Q: The target is a putative kinase from Actinomycetes: MSSSRPLVVMLCGLPGAGKTTYAQALQSDGYVRLSIDEEIWASFGRFGIDYPAEDYAAVSAEADVRLRAALRANLAAGRDTVVDYGFLSREIRDGYKALIGAAGADWALVYLKADFGLLRKRLERRKKRFDANAAFEIGSELLAGYGQRFEPPAGEGEIVAEQHLPRDVSFPKPELLRRARCQSRDS

The starting minibinder is: MDLIEKVFNLDPGEFFKLAKKAKKKFPGSEEMKKLVEEFEKDARSASFNDDKQFDYQMKFLEIVAKQ

Computed backbone of the complex, before any changes:
């Protein structure tokens, strides 16, 4: 009995946006769950012990290679898969889309979009100082030299679900994933 | 991008480095000292995930806002 083309759900979003919660819900719905965090643990071990903490980006890049291999194996087996990864880089998203298309599968890009308005208001109310500019200046000094890594998807066919942090989960219904699927970058 | 968005853009290695810098900048903050110690311990665990990292990033921002 032939099966339909496998579907890969690519979860995009910052920490706390609900990626793991949604991935686990999809796993209960029959998807195989792949996780970059679990791949790093399985392949490289304990943060700060089995590799220096400053090497996290390098071990993550190597874990990505292994995650792609695991995804390819799942797709060869005809399995729907959810990839709990964050997908913050456009380059990484494009690489996965190409891999999925080459495997004869479809993908759906789910953007769990963070809204920090509630969190921002909470932090303003909790400050001991009435001068919010001083706190911002201190935070800016501490973050000097840190780059911006997140390239939010726009015009990539993404399904957007607004998340009102710290936690107000709003996940697309599974049937929407099938309807919104993209079969290749040419489709 | 504001302070909040920048913090949540960090991977665990970058966040740990930031938290250690903040510990040095605020040596009287027992909360920041505890955050660094607890994060390092939890980040070693197989159960560590984005939700736990988010909680630490939130706590970090709350401590900084008190300074």

A: All structures and effects on binding here are model predictions, not measurements.

Q: Binder V64, in helix 4, just grazes target A135. What does V64Y do?

A: The mutant ranks about level with the starting design, which remains the template. Tyrosine hydrogen-bonds to the target backbone at A135 and G139 and touches I138 and L142, but these additions bring no predicted gain.

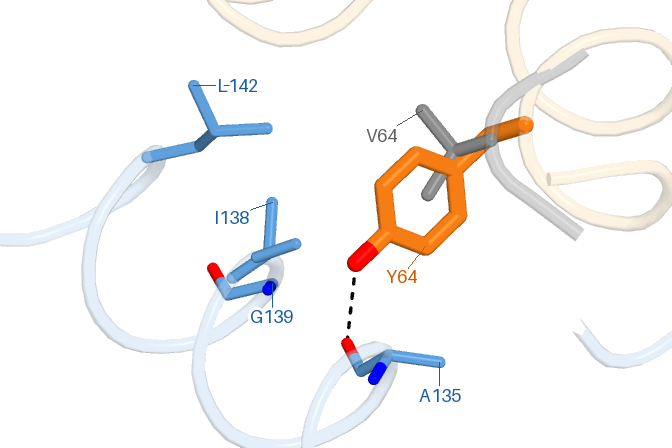
V64Y beside target A135, I138, G139 and L142, with the old side chain gray, the new one orange and target residues blue. Only one of the repeated predictions is pictured each time, with dashes for its possible hydrogen bonds; a bond that most other predictions lack is treated as absent in the text.

Q: Binder L3, in helix 1, rests against target G139. What about L3F?

A: The prediction hardly moves, so leucine stays. The ring keeps G139 and reaches target L143, suggesting that extra bulk fits here but adds little.

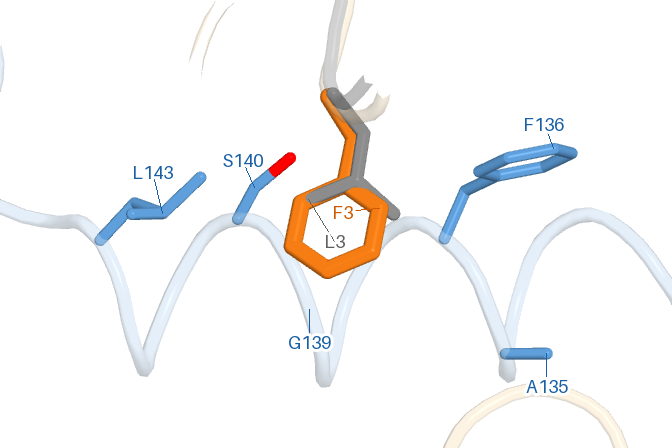
L3F with target A135, G139 and L143.

Q: Binder R44, in helix 3, lies against target R46 and I49. And R44Q?

A: It is predicted to bind better and becomes the template. Glutamine keeps only the I49 contact, so the benefit may come from removing a positive charge beside the target's arginine.

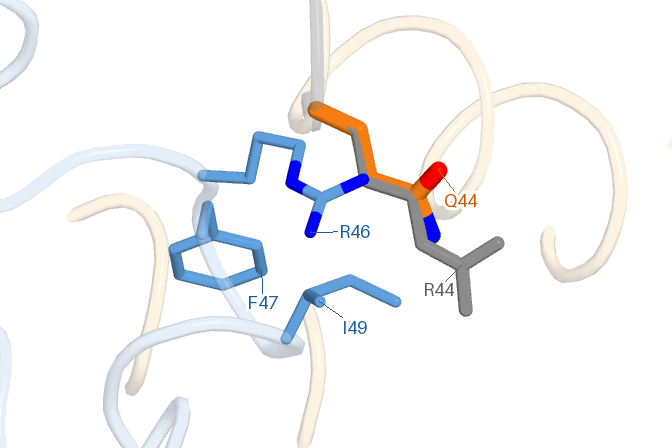
R44Q with target R46, F47 and I49.

Q: Binder N9, in helix 1, hydrogen-bonds to the backbone of target F150. How does N9I fare?

A: It scores on a par with the template and is dropped. Isoleucine gives up the hydrogen bond and touches target L14, perhaps an even trade.

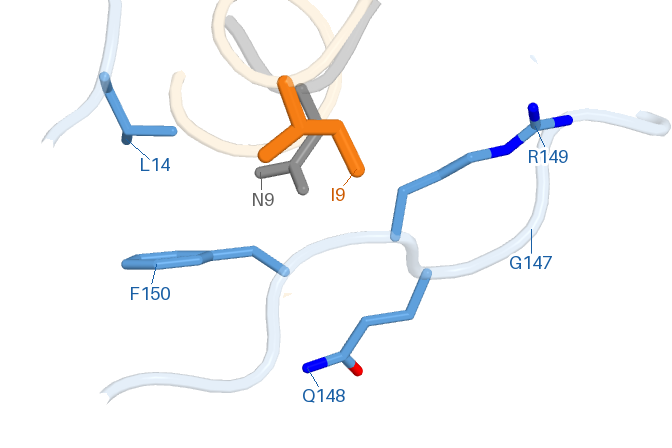
N9I with target L14, R149 and F150.

Q: Binder loop residue A46 touches target W41, while M58, in helix 4, touches target L119 and P166. What does A46V+M58K do?

A: Predicted binding is essentially unchanged, and neither mutation is kept. Valine still meets W41. Lysine holds L119 but loses P166 and sits near the positive target R122, whose salt bridge to binder E62 disappears. Opposing effects could be hidden within the pair.

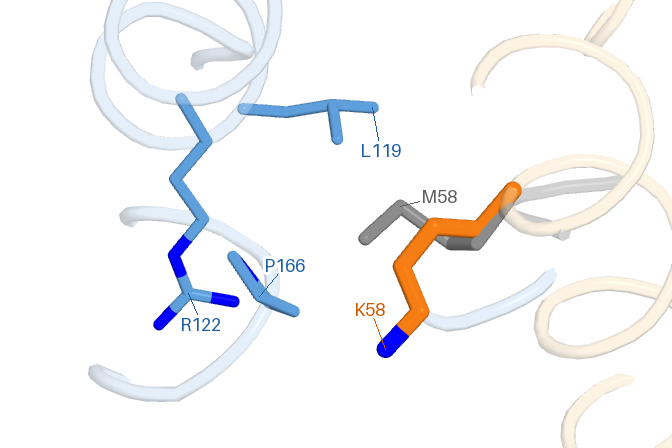
M58K with target L119, R122 and P166.

Q: Binder D11, in the loop after helix 1, touches target Y56. What follows from D11K?

A: This mutant ranks lower, so aspartate stays. Lysine still touches Y56, but binder P12 and F39 lose target F47, and binder N9 loses its hydrogen bond. A positive charge near target R149 may unsettle this region.

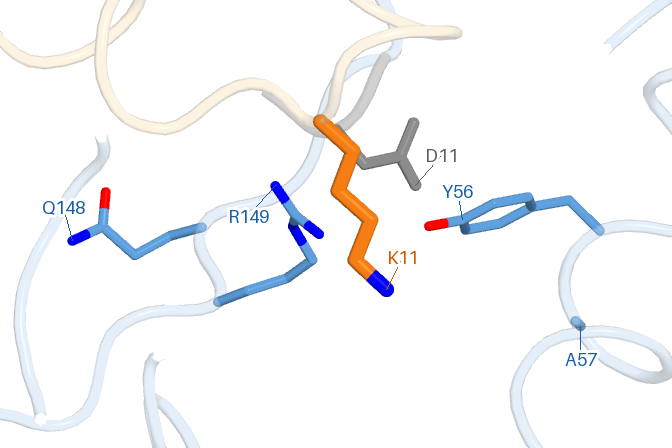
D11K with target Y56 and R149.

Q: Binder N9 bonds to the backbone of target F150, and K66, in helix 4, sits near the like-charged target R126. What about N9Q+K66E?

A: The pair comes out ahead in the prediction and becomes the template. The longer glutamine hydrogen-bonds to the target backbone at R149 and F150 and touches L14, while glutamate replaces a likely repulsion with a salt bridge to R126. Either or both could be responsible.

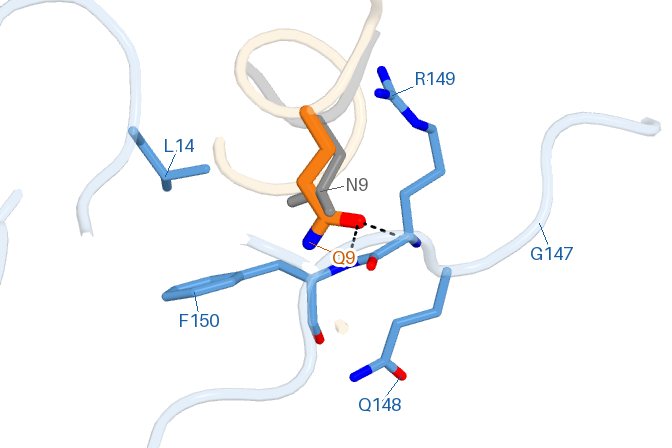
N9Q with target L14, R149 and F150.

Q: Binder F8, in helix 1, contacts target F116 and L119. How does F8M compare?

A: It scores above the template and replaces it. Methionine keeps only F116, but binder I4 now reaches L119 and binder Q9 settles against target R149. A slimmer, flexible side chain may let the helix seat better.

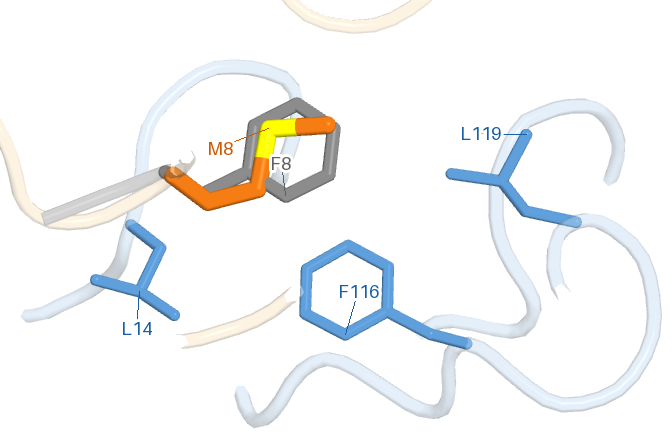
F8M with target L14, F116 and L119.

Q: Binder E40, in helix 3, has no consistent contact with the target. What does E40F do?

A: By the model it is more likely to bind, and it is carried forward. The ring lies against target F47, G48 and I49, and binder Q44 gains a contact with target R46. Covering this largely nonpolar loop probably accounts for the improvement.

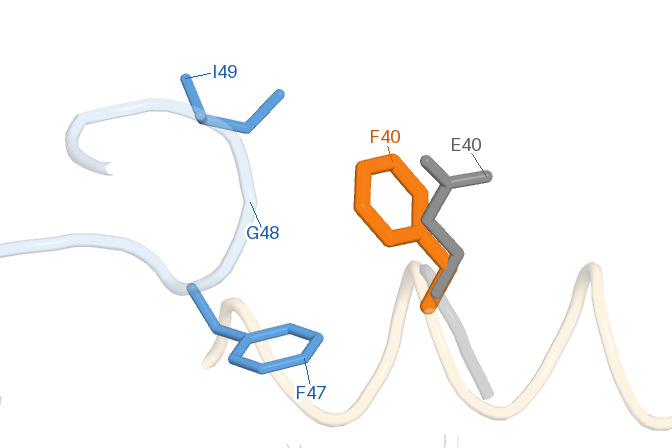
E40F with target F47, G48 and I49.

Q: Binder L3 now touches target G139 and L143, and D51, in helix 4, brushes target G16, A17, G18, T20 and T21. And L3K+D51I?

A: It is predicted to bind far worse and is discarded. The model cannot place this mutant reliably, so its contacts are unknown. Lysine may suit the nonpolar patch poorly, or isoleucine may crowd a loop rich in polar backbone groups, but the two cannot be separated.

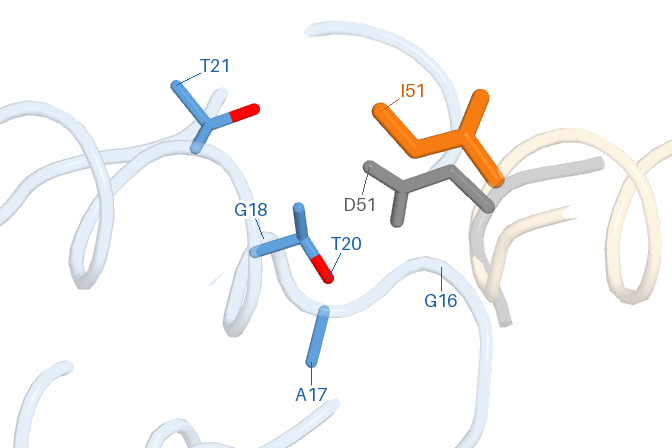
D51I laid onto the template's pose, with target G16, A17, G18, T20 and T21.

Q: Binder A46 leans on target W41. What happens with A46P?

A: It ranks alongside the template, which stands. Proline keeps the W41 contact, so this loop seems to tolerate a more rigid residue.

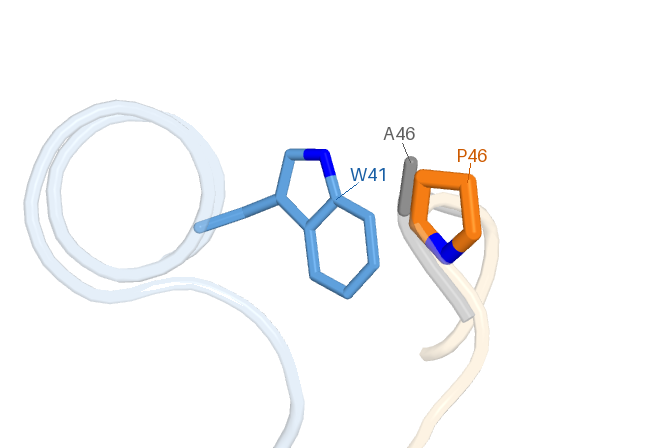
A46P with target W41.

Q: Binder F40 covers target F47, G48 and I49, and binder A46 meets target W41. What about F40Q+A46P?

A: The mutant comes out behind in the prediction and is set aside. Proline still touches W41, but glutamine makes no lasting contact, and binder Q44 loses target R46. Since A46P alone is neutral, losing the ring is the likely cause.

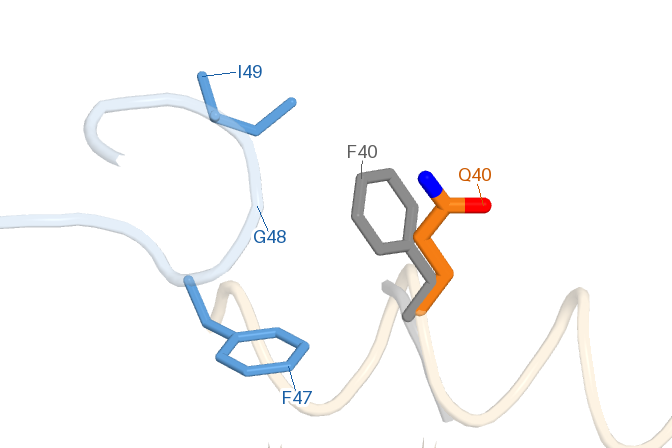
F40Q with target F47, G48 and I49.

Q: Binder A22, in helix 2, touches target L142. How does A22Y do?

A: There is no clear predicted difference, so alanine stays. Tyrosine finds no new partner beyond L142, and nearby binder residues gain and lose contacts with no apparent net effect.

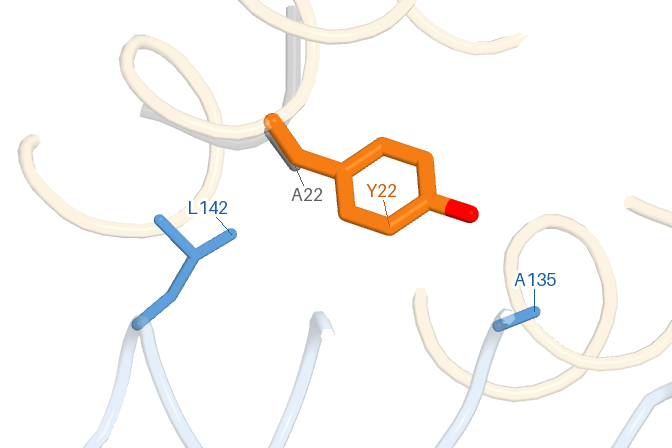
A22Y with target A135 and L142.

Q: Binder E62, in helix 4, forms salt bridges with target R122 and R126 and touches L123. And E62D?

A: It scores much like the template and is not adopted. Aspartate loses L123 but keeps both bridges, which suggests that side-chain length matters little while the charge remains.

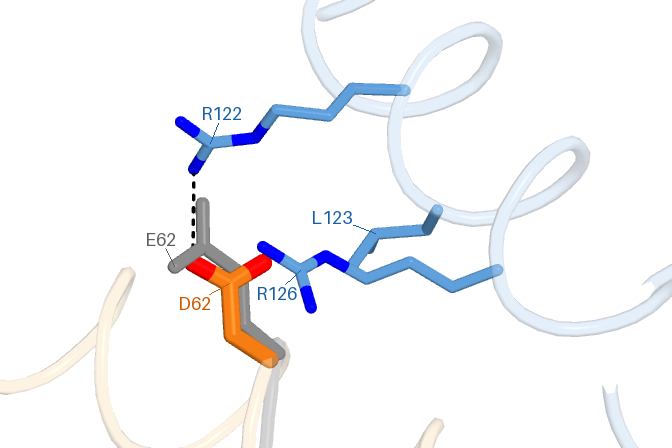
E62D with target R122, L123 and R126.

Q: Binder F60, in helix 4, only skims target L142. What does F60Y change?

A: The ranking holds steady, and phenylalanine stays. Tyrosine makes the same faint contact, its hydroxyl apparently finding no target partner.

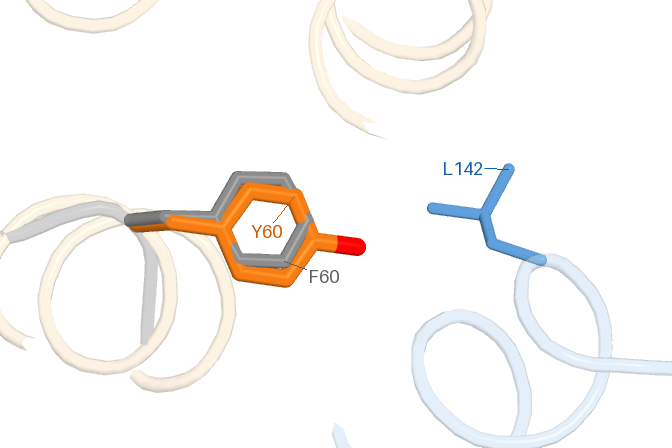
F60Y with target L142.

Q: Which design is best overall?

A: The one carrying F8M+N9Q+E40F+R44Q+K66E. It is predicted to bind far better than the start, with a confidently modelled interface: MDLIEKVMQLDPGEFFKLAKKAKKKFPGSEEMKKLVEEFFKDAQSASFNDDKQFDYQMKFLEIVAEQ

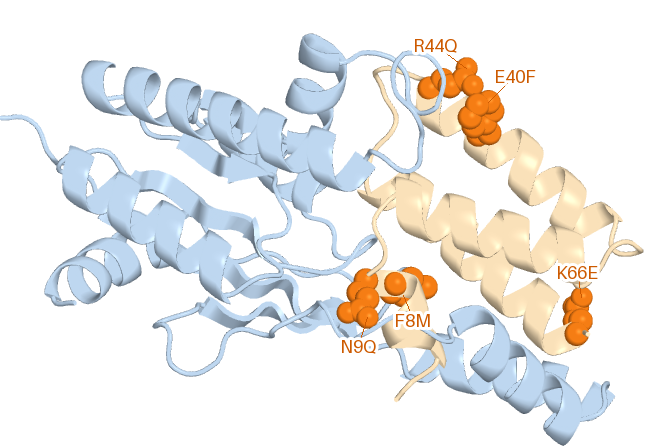
The final complex, with the target pale blue, the binder pale orange and side chains that differ from the start as orange spheres.

Q: What does this target want from a binder?

A: The predictions favor nonpolar cover on three patches. Binder P12, F16, F39 and F40 gather around target F47, with the ring at 40 preferred to glutamate or glutamine. Binder I4, M8, M58 and L61 cover target F116, L119 and L123, with methionine preferred to phenylalanine at 8. Binder L3, V7, L18 and A22 meet target L142 and L143. Binder F54 and the D50 salt bridge to target K19 also persist, though neither is varied.

Around the target's arginines, the predictions favor acidic or neutral binder residues: aspartate at 11 near R149, glutamine at 44 near R46, and either acid at 62 between R122 and R126. Glutamate at 66 and a backbone-bonding glutamine at 9 are supported only as a pair.

They argue against lysine at 11, arginine at 44 and the combination L3K+D51I. Larger side chains at 3, 22, 60 and 64 bring no predicted benefit, even where they add contacts.